A phenylalanine on a helix of the target sits in the middle of this binding site, with a patch of strand residues nearby and acidic loops around the edges. The target is a BrnT family toxin from Acidobacteriota, and the binder is a nanobody of 114 residues. Every structure and outcome here is a computed prediction, and none comes from an assay.

Target sequence: MFDWDRSNLRKIRAHRIKREEVEQALFNDPIPVYEQDVEGERRYVYYGETYAGRLLAVIVTERGDNIRVVTAYDLDAGQRRDYFERRAQGE

Starting nanobody: QVQLVESGGGLVQVGGSLRLSCVVSGSISSFFIMGWYRQAPGKRREMVADILGSSATRYAGSVKGRFTISRDNAKKTSYLQMNNVKPEDTGVYYCRLLSDGEYWGQGTQVTVSS

Numbering runs sequentially along each chain, with no antibody scheme. Each candidate makes one or two swaps in the nanobody and is compared with the current lead, the best design so far.

Problem: In the starting design's CDR2, Arg58 rests on the target's Phe27 and hydrogen bonds to its backbone. Is the predicted effect of R58N enhancing, neutral or detrimental?

Solution: Neutral, so the lead stays. Asn58 gives up the hydrogen bond but still lies against Phe27, which suggests the bond is dispensable.

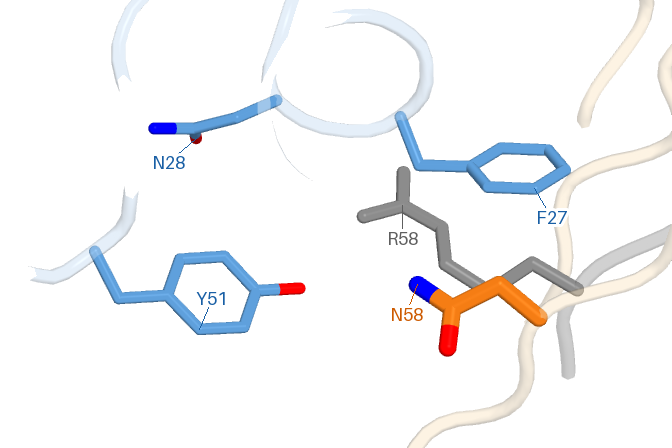
R58N beside the target's Phe27, Asn28 and Tyr51, with the old side chain gray, the new one orange and target residues blue. In every panel, a dashed line is a polar contact in that particular model; the discussion ignores those that don't recur across predictions.

Problem: Ile33 in CDR1 touches the target's Pro30. Does I33L affect predicted binding?

Solution: It doesn't appear to, and the swap is dropped. Leu33 leans on the target's Phe27 instead, apparently trading one nonpolar contact for another of similar worth.

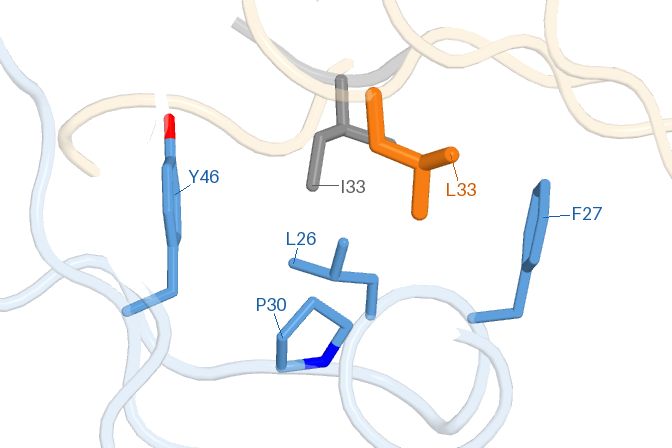
I33L with the target's Leu26, Phe27, Pro30 and Tyr46.

Problem: Arg96 in CDR3 forms salt bridges with the target's Asp29 and Glu91. Which direction does predicted binding move with R96V?

Solution: Downward. The candidate has no reliable docked position to inspect, but a short, uncharged valine cannot make those salt bridges, which probably explains the loss.

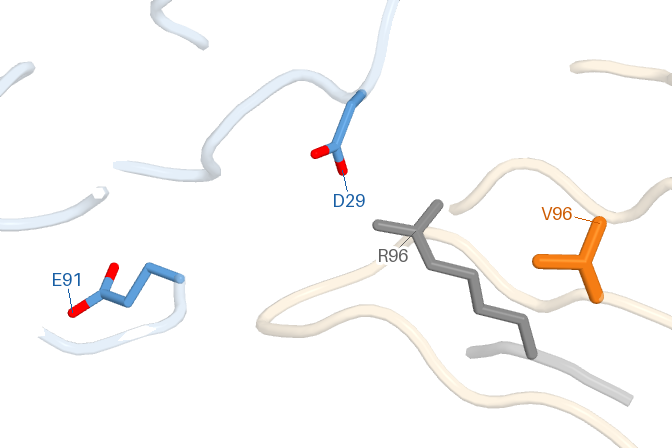
R96V with the target's Asp29 and Glu91.

Problem: In CDR3, Ser99 grazes the target's Pro32, while Glu102 sits near the like charges of the target's Asp29 and Glu91. How would you classify S99T plus E102D?

Solution: Detrimental, by prediction, and the complex is too uncertain to read. Aspartate keeps a negative charge beside an acidic patch, but either swap could be responsible.

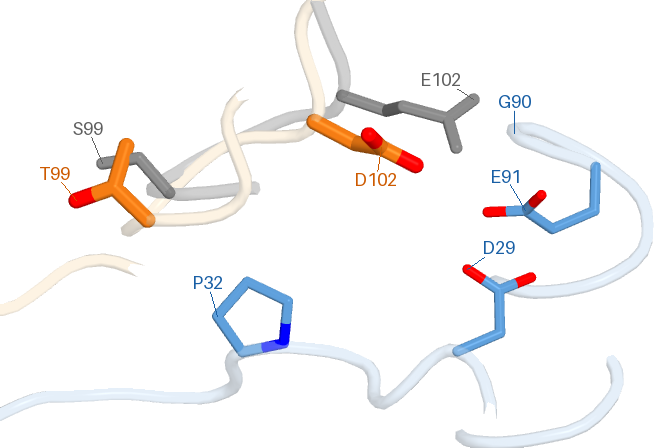
S99T and E102D with the target's Asp29, Pro32, Gly90 and Glu91.

Problem: This candidate pairs R58N, at the target's Phe27, with E102R, at the glutamate facing the target's Asp29 and Glu91. Does modelled binding change?

Solution: It seems to: binding improves greatly, and both swaps enter the current lead. Arg102 makes a salt bridge to Asp29, hydrogen bonds to the backbone of the target's Asp29 and Pro30, and lies against Glu91. Asn58 still touches Phe27.

Since R58N alone was neutral, the likely cause is turning repulsion into attraction at position 102. The gain comes even though the target's positive Arg87 is nearby, the binder's Ser55 loses a backbone bond to the target's Met1, and its Leu98 leaves the target's Pro32.

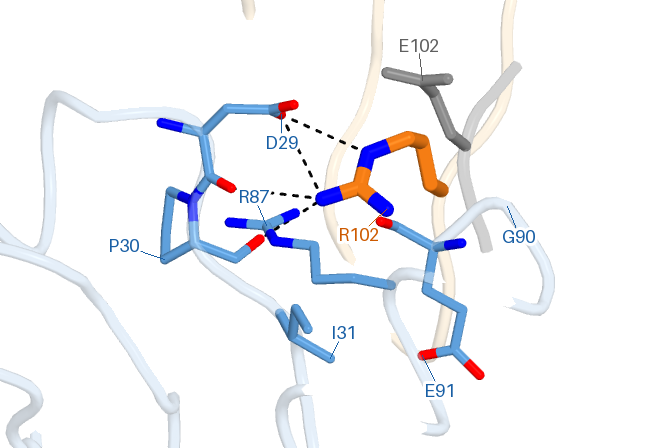
E102R with the target's Asp29, Pro30, Ile31, Arg87, Gly90 and Glu91.

Problem: Ala56 in CDR2 touches the target's Phe2, and Arg102 now engages the target's Asp29, Pro30 and Glu91. Which way does predicted binding go with A56Y and R102L?

Solution: Sharply downward, with no dependable model of the complex. Leucine cannot supply the salt bridge or side-chain hydrogen bonds, and tyrosine may be too bulky, but their effects cannot be separated.

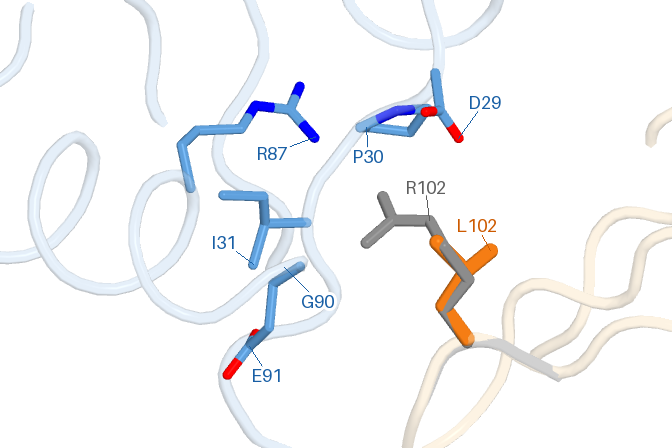
R102L, laid onto the earlier design's pose, with the target's Asp29, Pro30, Arg87 and Glu91.

Problem: Leu98 in CDR3 sits against the target's Pro30. Would you expect L98E to be enhancing, neutral or detrimental?

Solution: Strongly detrimental in the prediction, which finds no settled placement. Glutamate probably fails to replace a nonpolar contact while bringing negative charge close to the target's Asp29.

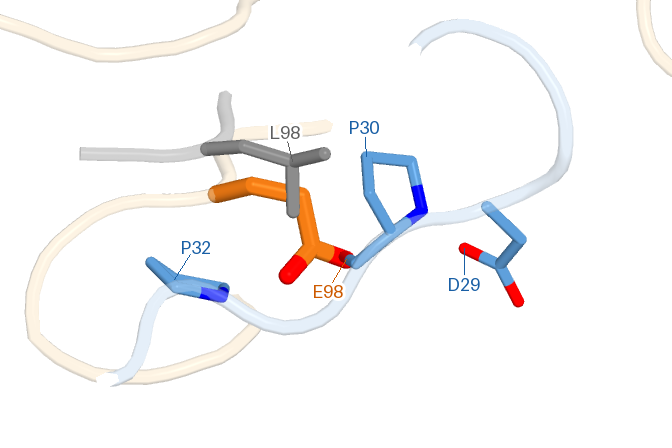
L98E with the target's Asp29, Pro30 and Pro32.

Problem: Thr57 in CDR2 only brushes the target's Phe27. Does T57L make a difference to predicted binding?

Solution: It seems to: binding weakens. Leu57 brushes Phe27 just as lightly, so the contacts do not explain the drop.

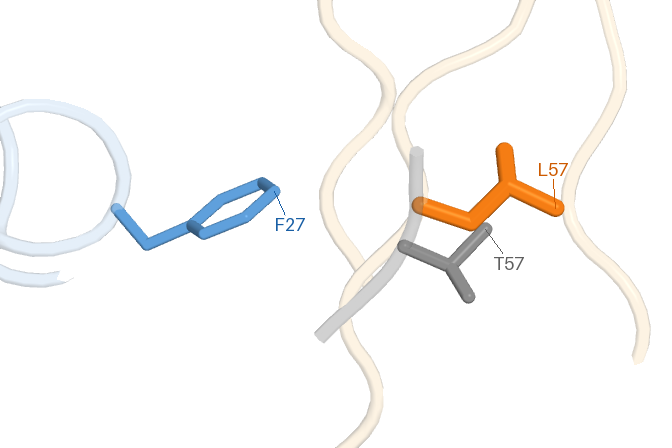
T57L beside the target's Phe27.

Problem: Asp100 in CDR3 has only a glancing contact with the target's Pro32. Where does D100G take computed binding?

Solution: Upward, and the swap joins the current lead. Gly100 merely skims the target's Pro32 and Glu35, but the binder's Leu98 regains Pro32 and its Ser30 gains a hydrogen bond to the target's Glu62. Shedding a negative charge near Glu35 may help, as may a more flexible loop.

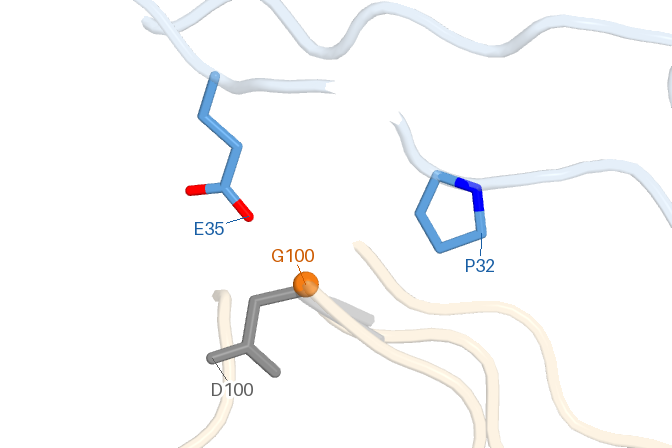
D100G with the target's Pro32 and Glu35.

Problem: In CDR2, Ser55 hydrogen bonds to the backbone of the target's Met1, and Ala56 touches the target's Phe2. How would you classify S55I with A56S?

Solution: Strongly detrimental to predicted affinity. Ile55 rests on Met1, while Ser56 takes over the backbone bond but leaves Phe2. The binder's Ser30 loses the target's Glu62, and new contacts from its Asp50 and Arg102 do not compensate. The polar and nonpolar roles may suit these positions less well when reversed, though neither swap is isolated.

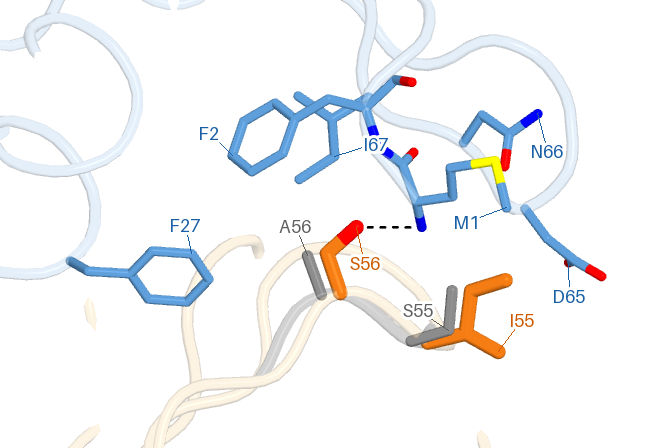
S55I and A56S with the target's Met1, Phe2, Phe27, Asp65 and Ile67.

Problem: Phe31 in CDR1 nestles among the target's Tyr44, Tyr46, Val60, Glu62 and Ile67, while Leu98 covers the target's Pro30 and Pro32. Do F31Y and L98I together affect modelled binding?

Solution: They seem to: binding weakens greatly. Ile98 keeps both prolines and adds Tyr46, but Tyr31 is left only grazing Glu62. The binder's Ser30 also loses Glu62, while its Ser54 gains a backbone bond to the target's Asp65. The vacated pocket points to F31Y, though this pair alone cannot establish that.

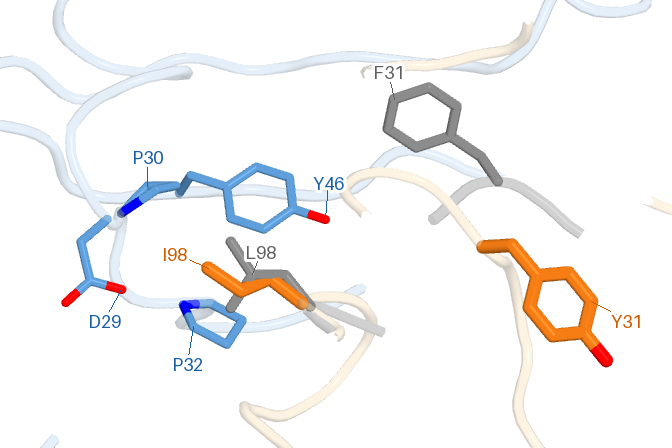
F31Y and L98I, with the old binder laid onto the new pose, and the target's Asp29, Pro30, Pro32 and Tyr46.

Problem: Leu52 in CDR2 fits against the target's Leu26, Phe27 and Ile67. Which direction does predicted binding move with L52R?

Solution: Steeply downward, and no convincing arrangement emerges. A long, charged side chain is probably costly to bury in this oily patch.

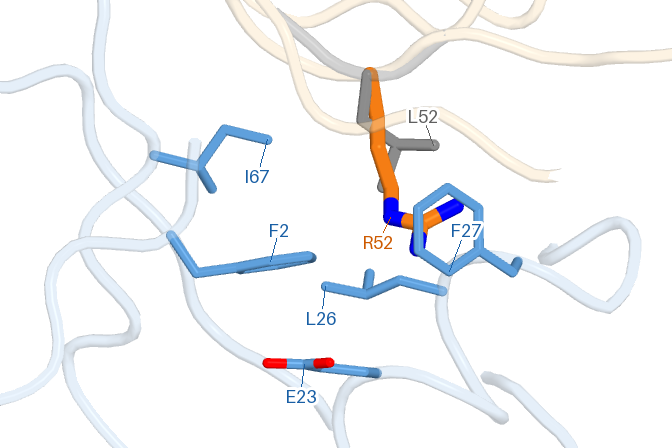
L52R, laid onto the earlier design's pose, with the target's Phe2, Leu26, Phe27 and Ile67.

Problem: Ala56 in the current lead reaches only the target's Phe2. Is the computed effect of A56V enhancing, neutral or detrimental?

Solution: Enhancing, so the swap is carried forward. Val56 keeps Phe2 and also meets the target's Met1, Phe27 and Ile67. Its extra methyl groups appear to fill nonpolar space that alanine leaves open.

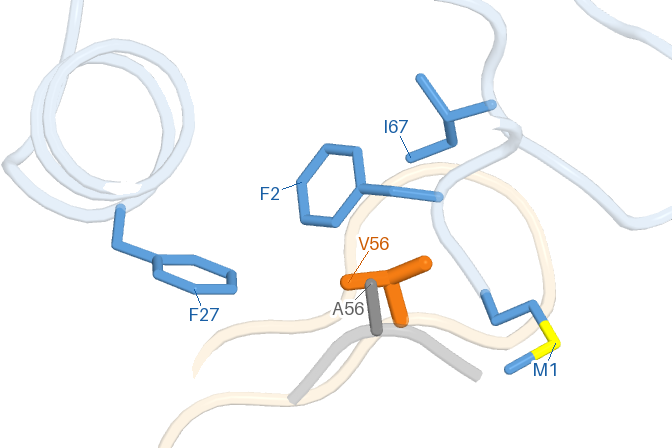
A56V with the target's Met1, Phe2, Phe27 and Ile67.

Problem: Ser54 in CDR2 hydrogen bonds to both the backbone and side chain of the target's Asp65. Does S54R affect predicted binding?

Solution: It seems to: binding improves, and this becomes the current lead. Arg54 lies along Asp65 and forms a salt bridge with it. That pairing evidently outweighs serine's bonds and a hydrogen bond lost between the binder's Ser30 and the target's Tyr44.

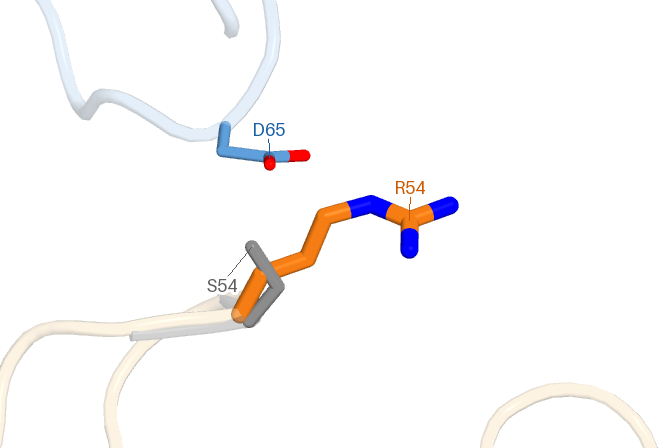
S54R beside the target's Asp65.

Problem: Phe31 still occupies the pocket of the target's Tyr44, Tyr46, Val60, Glu62 and Ile67. Which way does modelled binding go with F31Y alone?

Solution: Far downward. Tyr31 holds no steady target contact. The binder's Ser30 shifts from Glu62 to the target's Glu35, and its Arg54 no longer lies against the target's Asp65. The pocket seems unable to accommodate the added hydroxyl, and this swap could account for the earlier drop with L98I.

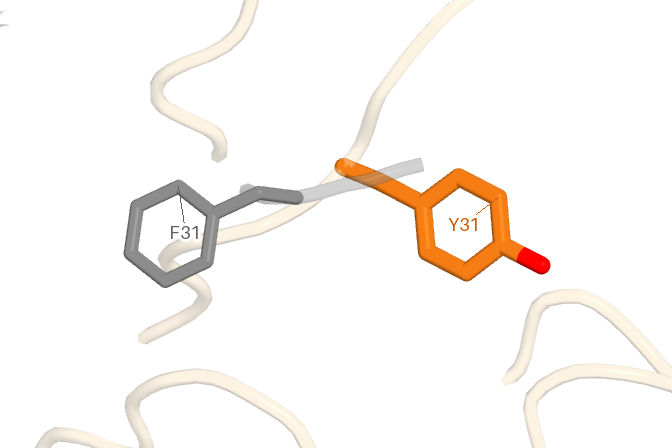
F31Y, with the old binder laid onto the new pose and no target residue close enough to draw.

Problem: Val56 contacts the target's Met1, Phe2, Phe27 and Ile67. With Arg54 now in place, how would you classify V56A?

Solution: Detrimental to predicted affinity. Ala56 retains only Phe2, and although the binder's Ser30 recovers its bond to the target's Tyr44, valine's fuller fit appears to matter more.

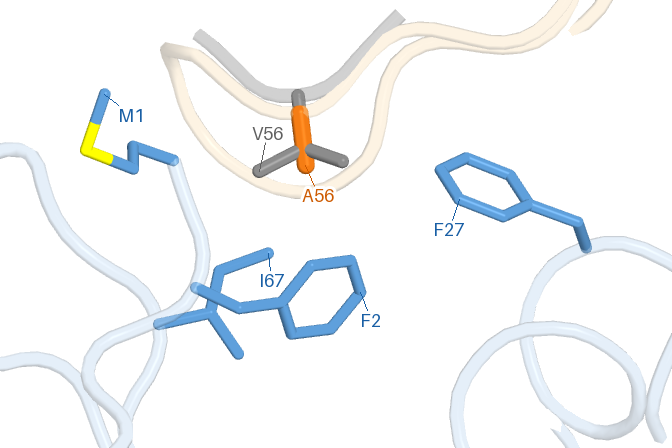
V56A with the target's Met1, Phe2, Phe27 and Ile67.

Problem: F31P replaces the aromatic ring that sits among the target's Tyr44, Tyr46, Val60, Glu62 and Ile67. Does computed binding change?

Solution: It seems to: binding weakens. The binder's Pro31 makes no lasting contact, and its Ser29 and Ser30 lose their bonds to the target's Glu35 and Glu62. Its neighboring Phe32 moves onto Tyr44, Tyr46 and Val60, a partial rescue that may explain why proline costs less than tyrosine.

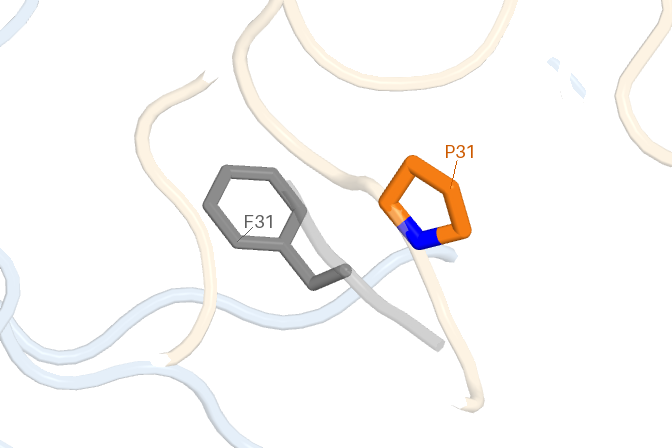
F31P, with the old binder laid onto the new pose and no target residue near enough to show.

Problem: Arg96 in the current lead forms a salt bridge with the target's Asp29. Where does R96N take predicted binding?

Solution: Sharply downward. Asn96 hardly reaches Asp29, and a regained bond from the binder's Ser30 to the target's Tyr44 does not make up for it. Together with the valine result, this suggests the position needs arginine's reach and charge.

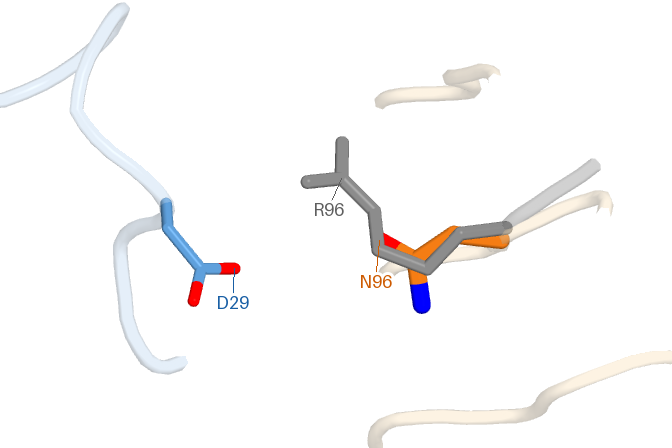
R96N beside the target's Asp29.

The best design overall carries S54R, A56V, R58N, D100G and E102R. It is predicted to bind far better than the starting nanobody, and its interface is modelled with confidence.

Final nanobody: QVQLVESGGGLVQVGGSLRLSCVVSGSISSFFIMGWYRQAPGKRREMVADILGRSVTNYAGSVKGRFTISRDNAKKTSYLQMNNVKPEDTGVYYCRLLSGGRYWGQGTQVTVSS

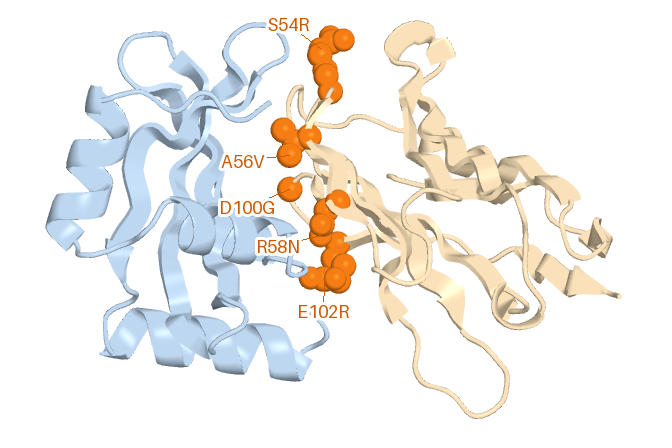
The final complex, with the target pale blue, the binder pale orange and the side chains that differ from the start as orange spheres.

For this target, the predictions favor a well-fitted nonpolar core. The binder's Phe31 fills the pocket around the target's Tyr44, Tyr46 and Val60. Its Leu52 and Val56 cover the patch around the target's Phe27 and Ile67, and its Leu98 rests on the target's Pro30 and Pro32.

Around that core, they favor long, positive side chains facing the target's acids: the binder's Arg96 and Arg102 at Asp29, and its Arg54 at Asp65. The binder's serines at 29, 30 and 55 add hydrogen bonds, and glycine is preferred to aspartate at 100. Positions 33 and 58 tolerate the alternatives tried.

The predictions argue against tyrosine or proline at binder position 31, arginine at 52, shrinking the valine at 56, leucine at 57, and short, neutral residues at 96. They also disfavor acidic side chains at 98, 100 and 102, where CDR3 approaches an already negative target surface.